Engineer: The target is a DUF3795 domain-containing protein from Muribaculaceae, possibly a single domain of it: MEKKDCAAGANCCLECGEPLSGRCDKKFCGDYCRNAYNNRLHVSERRLMEGVNRKLAKNHKVLEKAAGPWSRLSELEKEGFAKSFFTGCRGYGICRTYECYDIRYRIAFGYLMKL

The starting nanobody, numbered sequentially along the chain, is: QVQLVESGGGLVQPGGSLRLSCAASGSDFSLSFLGWYRQAPGKQRELVAHIDIEDDTEYADSVKGRFTISRDNAKNTVYLQMNSLKPEDTAVYYCNEVSHLALQRDSDDEDEFTSWGQGTQVTVSS

Analyst: Every structure and binding effect here is a computed prediction, not a measurement.

Engineer: Does Arg105Glu, in the binder's CDR3, weaken or strengthen the association?

Analyst: It is predicted to weaken it. Arg105 hydrogen-bonds through its backbone to the target's Arg106, and the variant has no reliable pose. Glutamate could make the same backbone bond, so that contact doesn't explain the loss. The starting design remains the current lead.

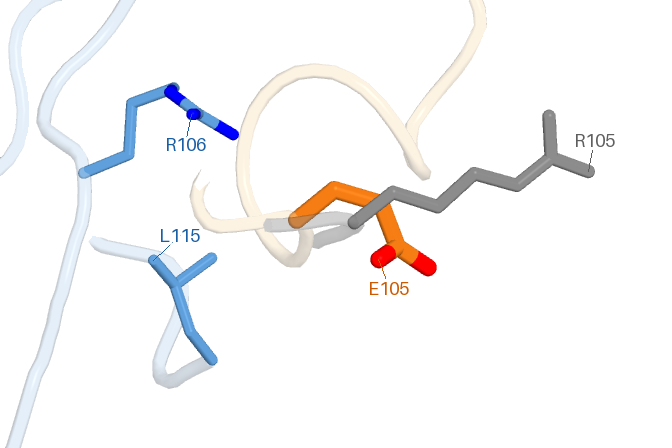
Arg105Glu laid onto the earlier pose near target Arg106 and Leu115, with the old side chain gray, the new one orange and the target's residues blue. Each close-up shows one of several predicted models, with close polar atoms joined by dashes; some don't hold up in repeat predictions, and the text doesn't count them.

Engineer: Where does a candidate with Phe33Ile in CDR1 and Glu54Pro in CDR2 stand against the current lead?

Analyst: Behind it in predicted binding, with no trustworthy pose. Phe33 rests against the target's Phe109 and Tyr111, while Glu54 hydrogen-bonds to target Trp70 and Tyr111 and forms a salt bridge with Arg72. Losing either the aromatic ring or the charge could be costly, but this pair doesn't separate them.

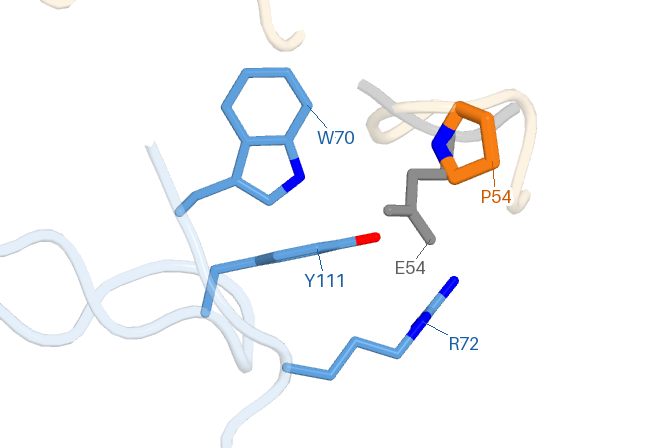
Glu54Pro laid onto the earlier pose, with target Trp70, Arg72 and Tyr111.

Engineer: What is the expected effect of Phe33Tyr with Asp109Glu in CDR3?

Analyst: They are expected to diminish binding, and the placement becomes uncertain. Tyrosine adds a polar hydroxyl to the ring that meets target Phe109 and Tyr111, which may not suit that patch. The binder's Asp109 only grazes target Cys95, though its edit could contribute too.

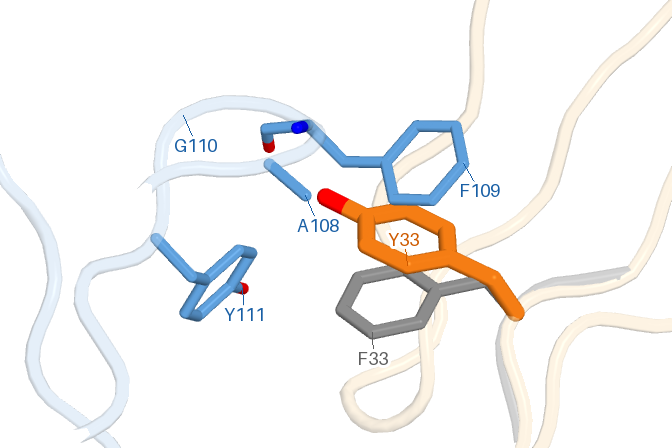
Phe33Tyr laid onto the earlier pose, with target Ala108, Phe109 and Tyr111.

Engineer: Could Ile53Leu in CDR2 weaken the interaction?

Analyst: Unlikely; it is predicted to strengthen it. Both side chains lie against the target's Trp70 and Tyr111, but leucine branches farther from the backbone and may fit those rings better. Elsewhere, binder Leu31 gains contact with Trp70 and Gln104 bonds to the backbone of target Lys114, while Glu54 loses a hydrogen bond to Tyr111. This becomes the current lead.

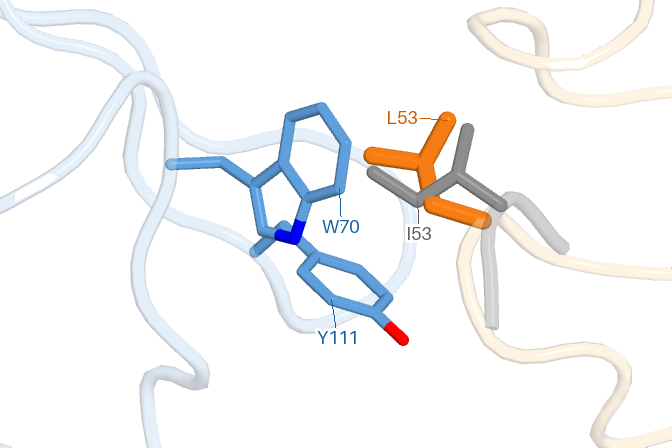
Ile53Leu beside target Trp70 and Tyr111.

Engineer: With Leu53 in place, does Arg105Glu weaken or strengthen the association?

Analyst: It weakens it greatly, by prediction. The backbone bond to target Arg106 is again the only contact at stake, and again no dependable pose emerges. The cause remains unclear.

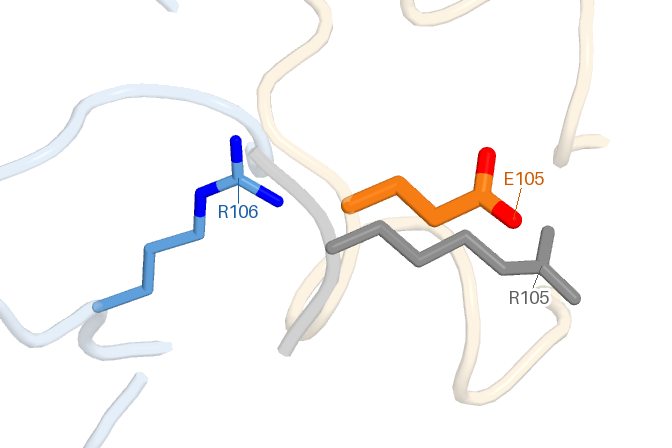
Arg105Glu near target Arg106.

Engineer: Where do His100Leu and Phe113Leu, both in CDR3, leave the candidate?

Analyst: Ahead in predicted binding. His100 touches the target's Pro69 and Trp70, whereas leucine touches Trp70 and Met113, plausibly a good setting for a nonpolar side chain. The binder's Leu113 keeps target Ile94 and Cys95 but lets go of Arg106. The pair earns the gain jointly, despite Gln104 losing its bond to target Lys114, and both edits join the current lead.

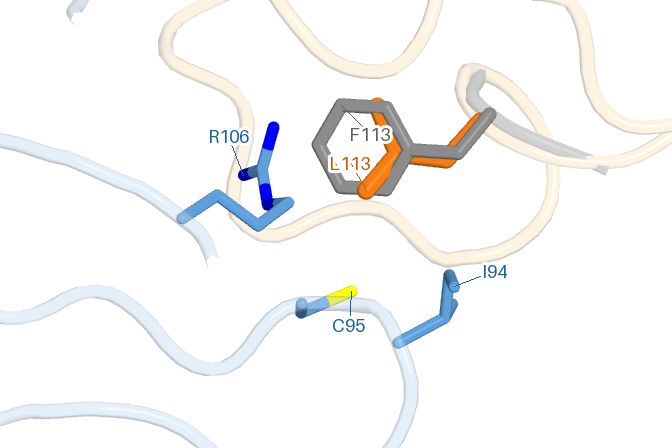
Phe113Leu with target Ile94, Cys95 and Arg106.

Engineer: What should I expect from Glu110Asp in CDR3?

Analyst: Lower predicted binding. Glu110 lies against the target's Ile94, while aspartate, one carbon shorter, only skims Ile94 and Cys95. In this version of the loop it may lack the reach, and a new contact from binder Thr114 to Ile94 apparently doesn't compensate.

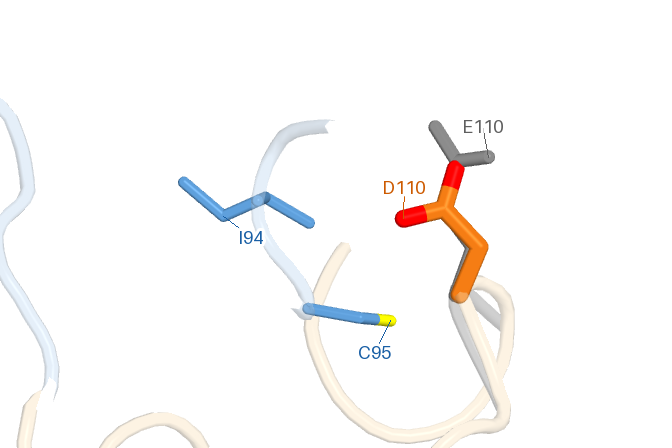
Glu110Asp beside target Ile94 and Cys95.

Engineer: Could Gln104Met, Ser107Pro and Glu110Asp together weaken the interaction?

Analyst: Yes, they likely weaken it in the model. Met104 nestles against target Pro69, Trp70 and Met113, but loses glutamine's hydrogen bond to the Pro69 backbone. Pro107 gives up serine's backbone bond to target Arg106, and Asp110 holds no lasting contact. Any of these losses could matter.

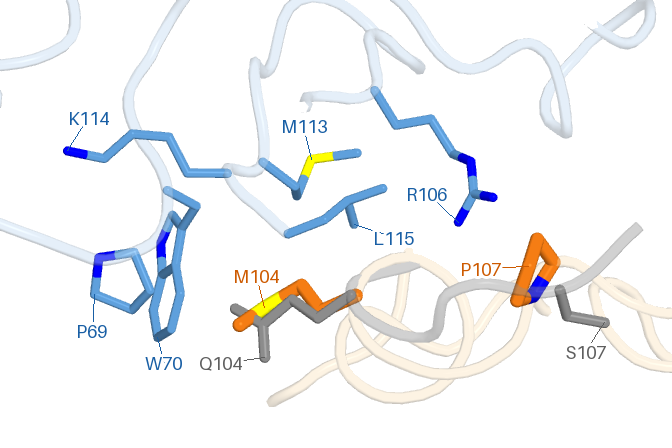
Gln104Met and Ser107Pro with target Pro69, Trp70, Arg106 and Met113.

Engineer: Do Leu100Ile, Leu103Lys and Leu113Met weaken or strengthen the association?

Analyst: They are predicted to weaken it sharply, leaving no credible pose. The binder's Leu103 sits among target Ile94, Arg106, Ala108, Phe109 and Met113. Lysine would put a positive charge in mostly nonpolar surroundings beside an arginine, making it the natural suspect. The other edits stay hydrophobic, but their shapes could also disturb the fit.

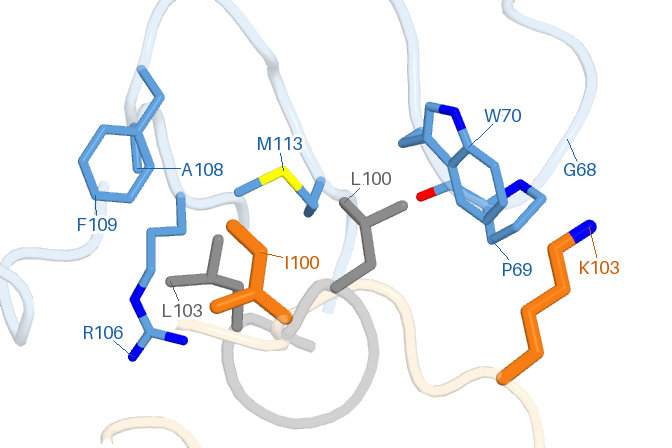
Leu100Ile and Leu103Lys laid onto the earlier pose, with target Trp70, Arg106, Phe109 and Met113.

Engineer: Where does a candidate with Leu100Val and Leu113Val stand?

Analyst: Ahead of the current lead in predicted binding, so it takes over. Each valine touches less: Val100 keeps target Trp70 but drops Met113, and Val113 keeps Cys95 but drops Ile94. Meanwhile, binder Glu54 regains packing on Tyr111, Val98 regains Ile94, and Gln104 recovers its bond to the Lys114 backbone. The smaller side chains may let their neighbours settle closer.

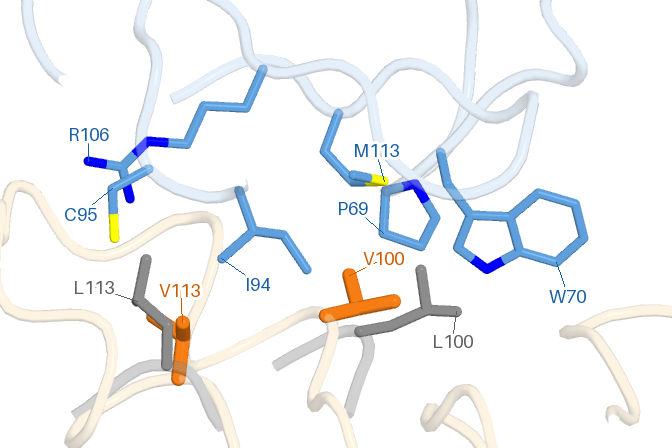
Leu100Val and Leu113Val with target Trp70, Ile94, Cys95 and Met113.

Engineer: What is the expected effect of Val100Leu with Ser107Pro?

Analyst: They are expected to diminish binding. Leucine reaches target Met113 again, Pro107 preserves the backbone bond to Arg106, and binder Asp106 gains a salt bridge with target Arg90. However, Gln104 loses its bond to Lys114. That may outweigh the additions, though neither edit can be singled out.

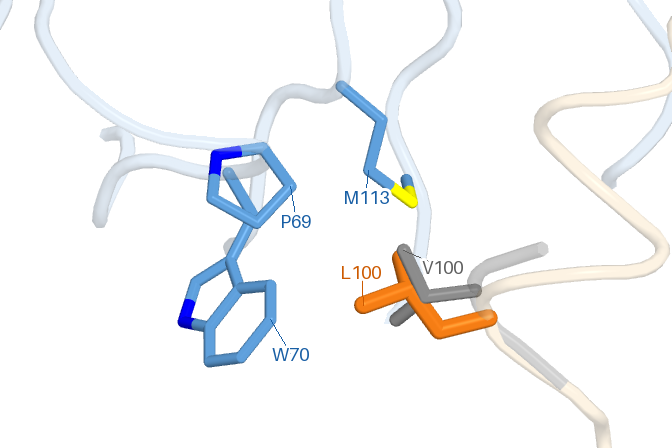
Val100Leu near target Pro69, Trp70 and Met113.

Engineer: Could Val100Leu with Leu103Ile weaken the interaction?

Analyst: Yes, the prediction is weaker binding. Leu100 adds target Met113 to its Trp70 contact. Ile103 retains Ile94, Met113 and the backbone bond to Arg106, and also packs against that arginine. These added contacts don't explain the decline, and Val100 and Leu103 stay in the current lead.

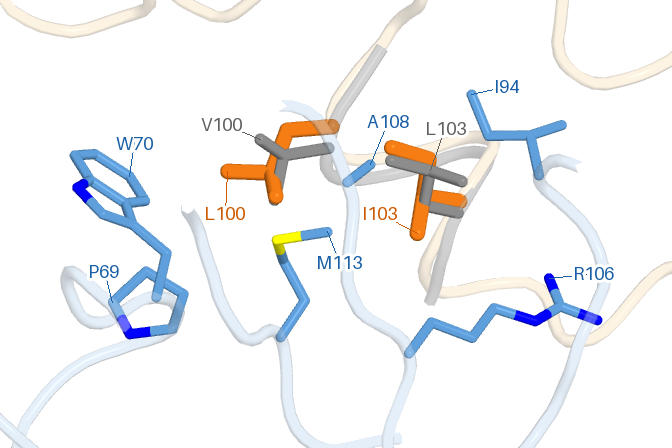
Leu103Ile and Val100Leu with target Trp70, Ile94, Arg106 and Met113.

Engineer: Do Leu103Ile, Ser107Pro and Glu110Asp together weaken or strengthen the association?

Analyst: They are predicted to strengthen it, and all enter the current lead. Ile103 adds packing against target Arg106, and Pro107 keeps the backbone bond to it. Where Glu110 simply leaned on target Ile94, Asp110 packs against Gly93 and Ile94 and hydrogen-bonds to the backbone of Ile94 and Cys95.

Engineer: Yet each of those edits appears in an earlier candidate that falls behind.

Analyst: Yes, so context seems to matter. Proline restricts the backbone and, with the valines and Ile103 present, may help position the short aspartate against that target loop. No edit gets the credit alone.

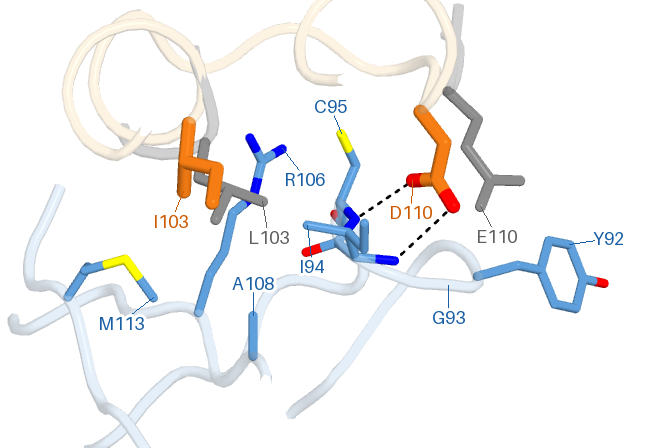
Leu103Ile and Glu110Asp with target Gly93, Ile94, Cys95, Arg106 and Met113.

Engineer: Where does Gln104Met alone stand against the current lead?

Analyst: Far behind in predicted binding. Glutamine hydrogen-bonds to the backbone of target Pro69 and Lys114, while methionine only packs against Pro69, Met113 and Leu115. The binder's Asp106 also loses its salt bridge to target Arg104, and Glu54 and Asp110 lose some packing. The amide appears to anchor this version of CDR3.

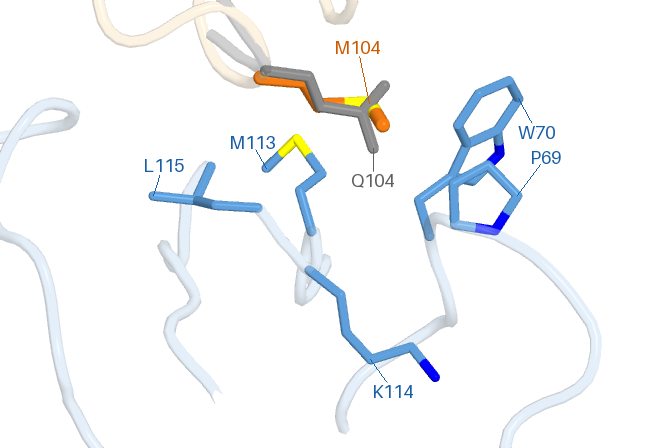
Gln104Met with target Pro69, Met113, Lys114 and Leu115.

Engineer: What should I expect from Val100Leu with Thr114Ser in CDR3?

Analyst: A large drop in predicted binding, with no settled pose. In the current lead, Val100 touches both target Trp70 and Met113, so leucine may add bulk without adding a partner. Thr114 only brushes target Ile94, although serine there could affect the loop's shape. The cause is unresolved.

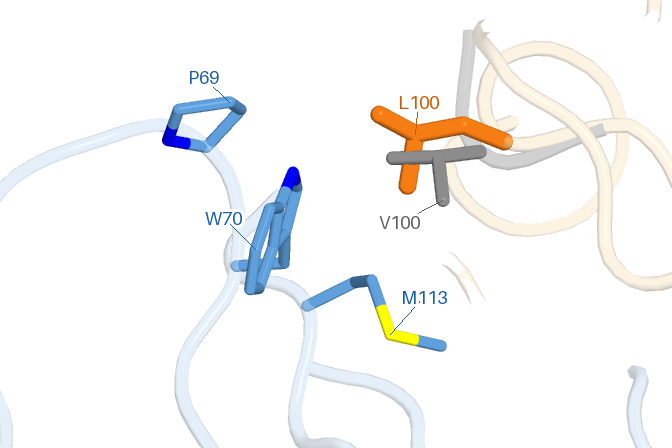
Val100Leu shown with target Pro69, Trp70 and Met113.

Engineer: Could Leu31Phe in CDR1, Asp52Leu in CDR2 and Asp106Leu in CDR3 weaken the interaction?

Analyst: Yes, severely, according to the prediction. Asp52 forms a salt bridge with target Arg72 and a hydrogen bond with Tyr111; leucine only packs on Phe109 and Tyr111. Leu106 touches Cys95 and makes a backbone bond to Arg106, but forfeits salt bridges to target Arg104 and Arg106. Position 31 stays marginal beside Trp70. Removing the arginines' acidic partners is the likeliest cost.

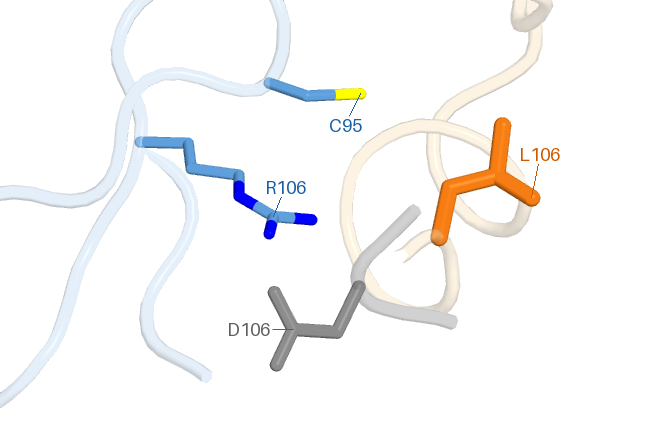
Asp106Leu with target Cys95 and Arg106, the old binder laid onto the new pose.

Engineer: Do Val100Leu, Gln104Met and Arg105Glu together weaken or strengthen the association?

Analyst: They do neither, by prediction, so the current lead stays. Leu100 keeps target Trp70 and Met113. Met104 loses the backbone hydrogen bonds but packs against Pro69, Trp70 and Met113. Position 105 has no persistent contact before or after. Since Gln104Met and Arg105Glu each lower predicted binding alone, the combination may compensate somehow, but the contacts don't establish how.

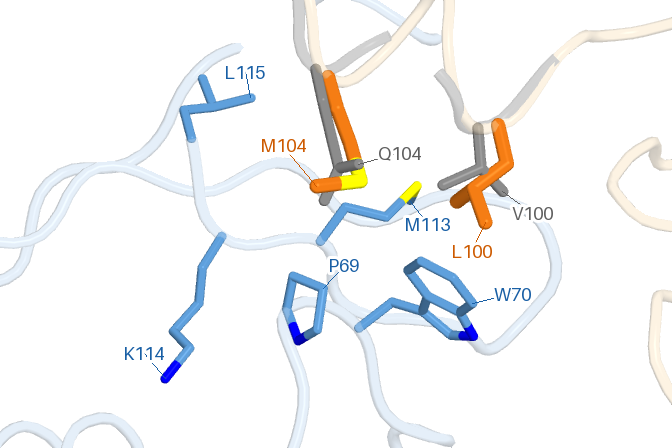
Gln104Met and Val100Leu with target Pro69, Trp70, Met113 and Lys114.

Engineer: Where do Leu53Trp and Asp109Gln leave the candidate?

Analyst: Far behind in predicted binding, without a convincing pose. Tryptophan may be too bulky for leucine's place against target Trp70 and Tyr111. Asp109 hardly meets target Cys95, but losing its charge could also matter near so many arginines.

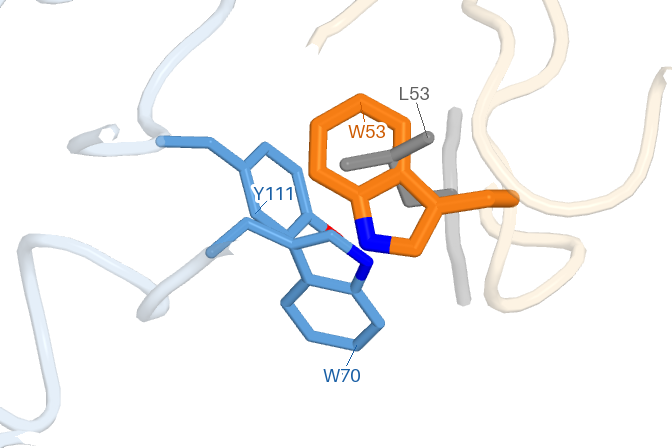
Leu53Trp laid onto the earlier pose, with target Trp70 and Tyr111.

Engineer: Which design is best overall?

Analyst: The one carrying Ile53Leu, His100Val, Leu103Ile, Ser107Pro, Glu110Asp and Phe113Val. Its predicted binding is far better than the start's, and its modelled interface is confident.

Its sequence is: QVQLVESGGGLVQPGGSLRLSCAASGSDFSLSFLGWYRQAPGKQRELVAHIDLEDDTEYADSVKGRFTISRDNAKNTVYLQMNSLKPEDTAVYYCNEVSVLAIQRDPDDDDEVTSWGQGTQVTVSS

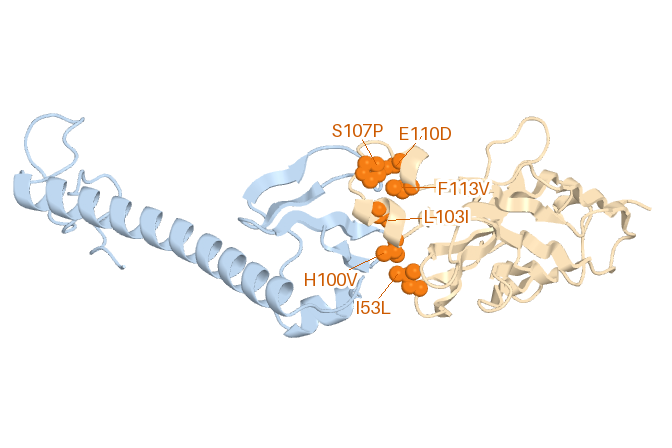
The final complex, with the target pale blue, the binder pale orange and the side chains that differ from the start as orange spheres.

Engineer: What does this target want from a binder?

Analyst: The predictions favor nonpolar side chains that fit closely. On the binder, Phe33 and Leu53 meet the target's aromatic patch of Trp70, Phe109 and Tyr111. Compact Val98, Val100, Ile103 and Val113 spread over Trp70, Ile94, Cys95, Phe109 and Met113.

They also favor acids facing the target's arginines: binder Asp52, Glu54 and Asp56 at Arg72, Asp106 at Arg104 and Arg106, and Asp108 at Arg90. The target's backbone offers further grip, with binder Gln104 bonding to Pro69 and Lys114, and Asp110 to Ile94 and Cys95. That aspartate is favored only in combination, alongside Ile103 and Pro107.

They argue against Gln104Met or Arg105Glu alone. Less certainly, since these edits come in groups, they discourage replacing Phe33 or the salt-bridging acids, putting lysine at 103, or enlarging 53 and 100. Extra contacts don't guarantee better predicted binding, and CDR3 edits need judging together with the rest of the loop.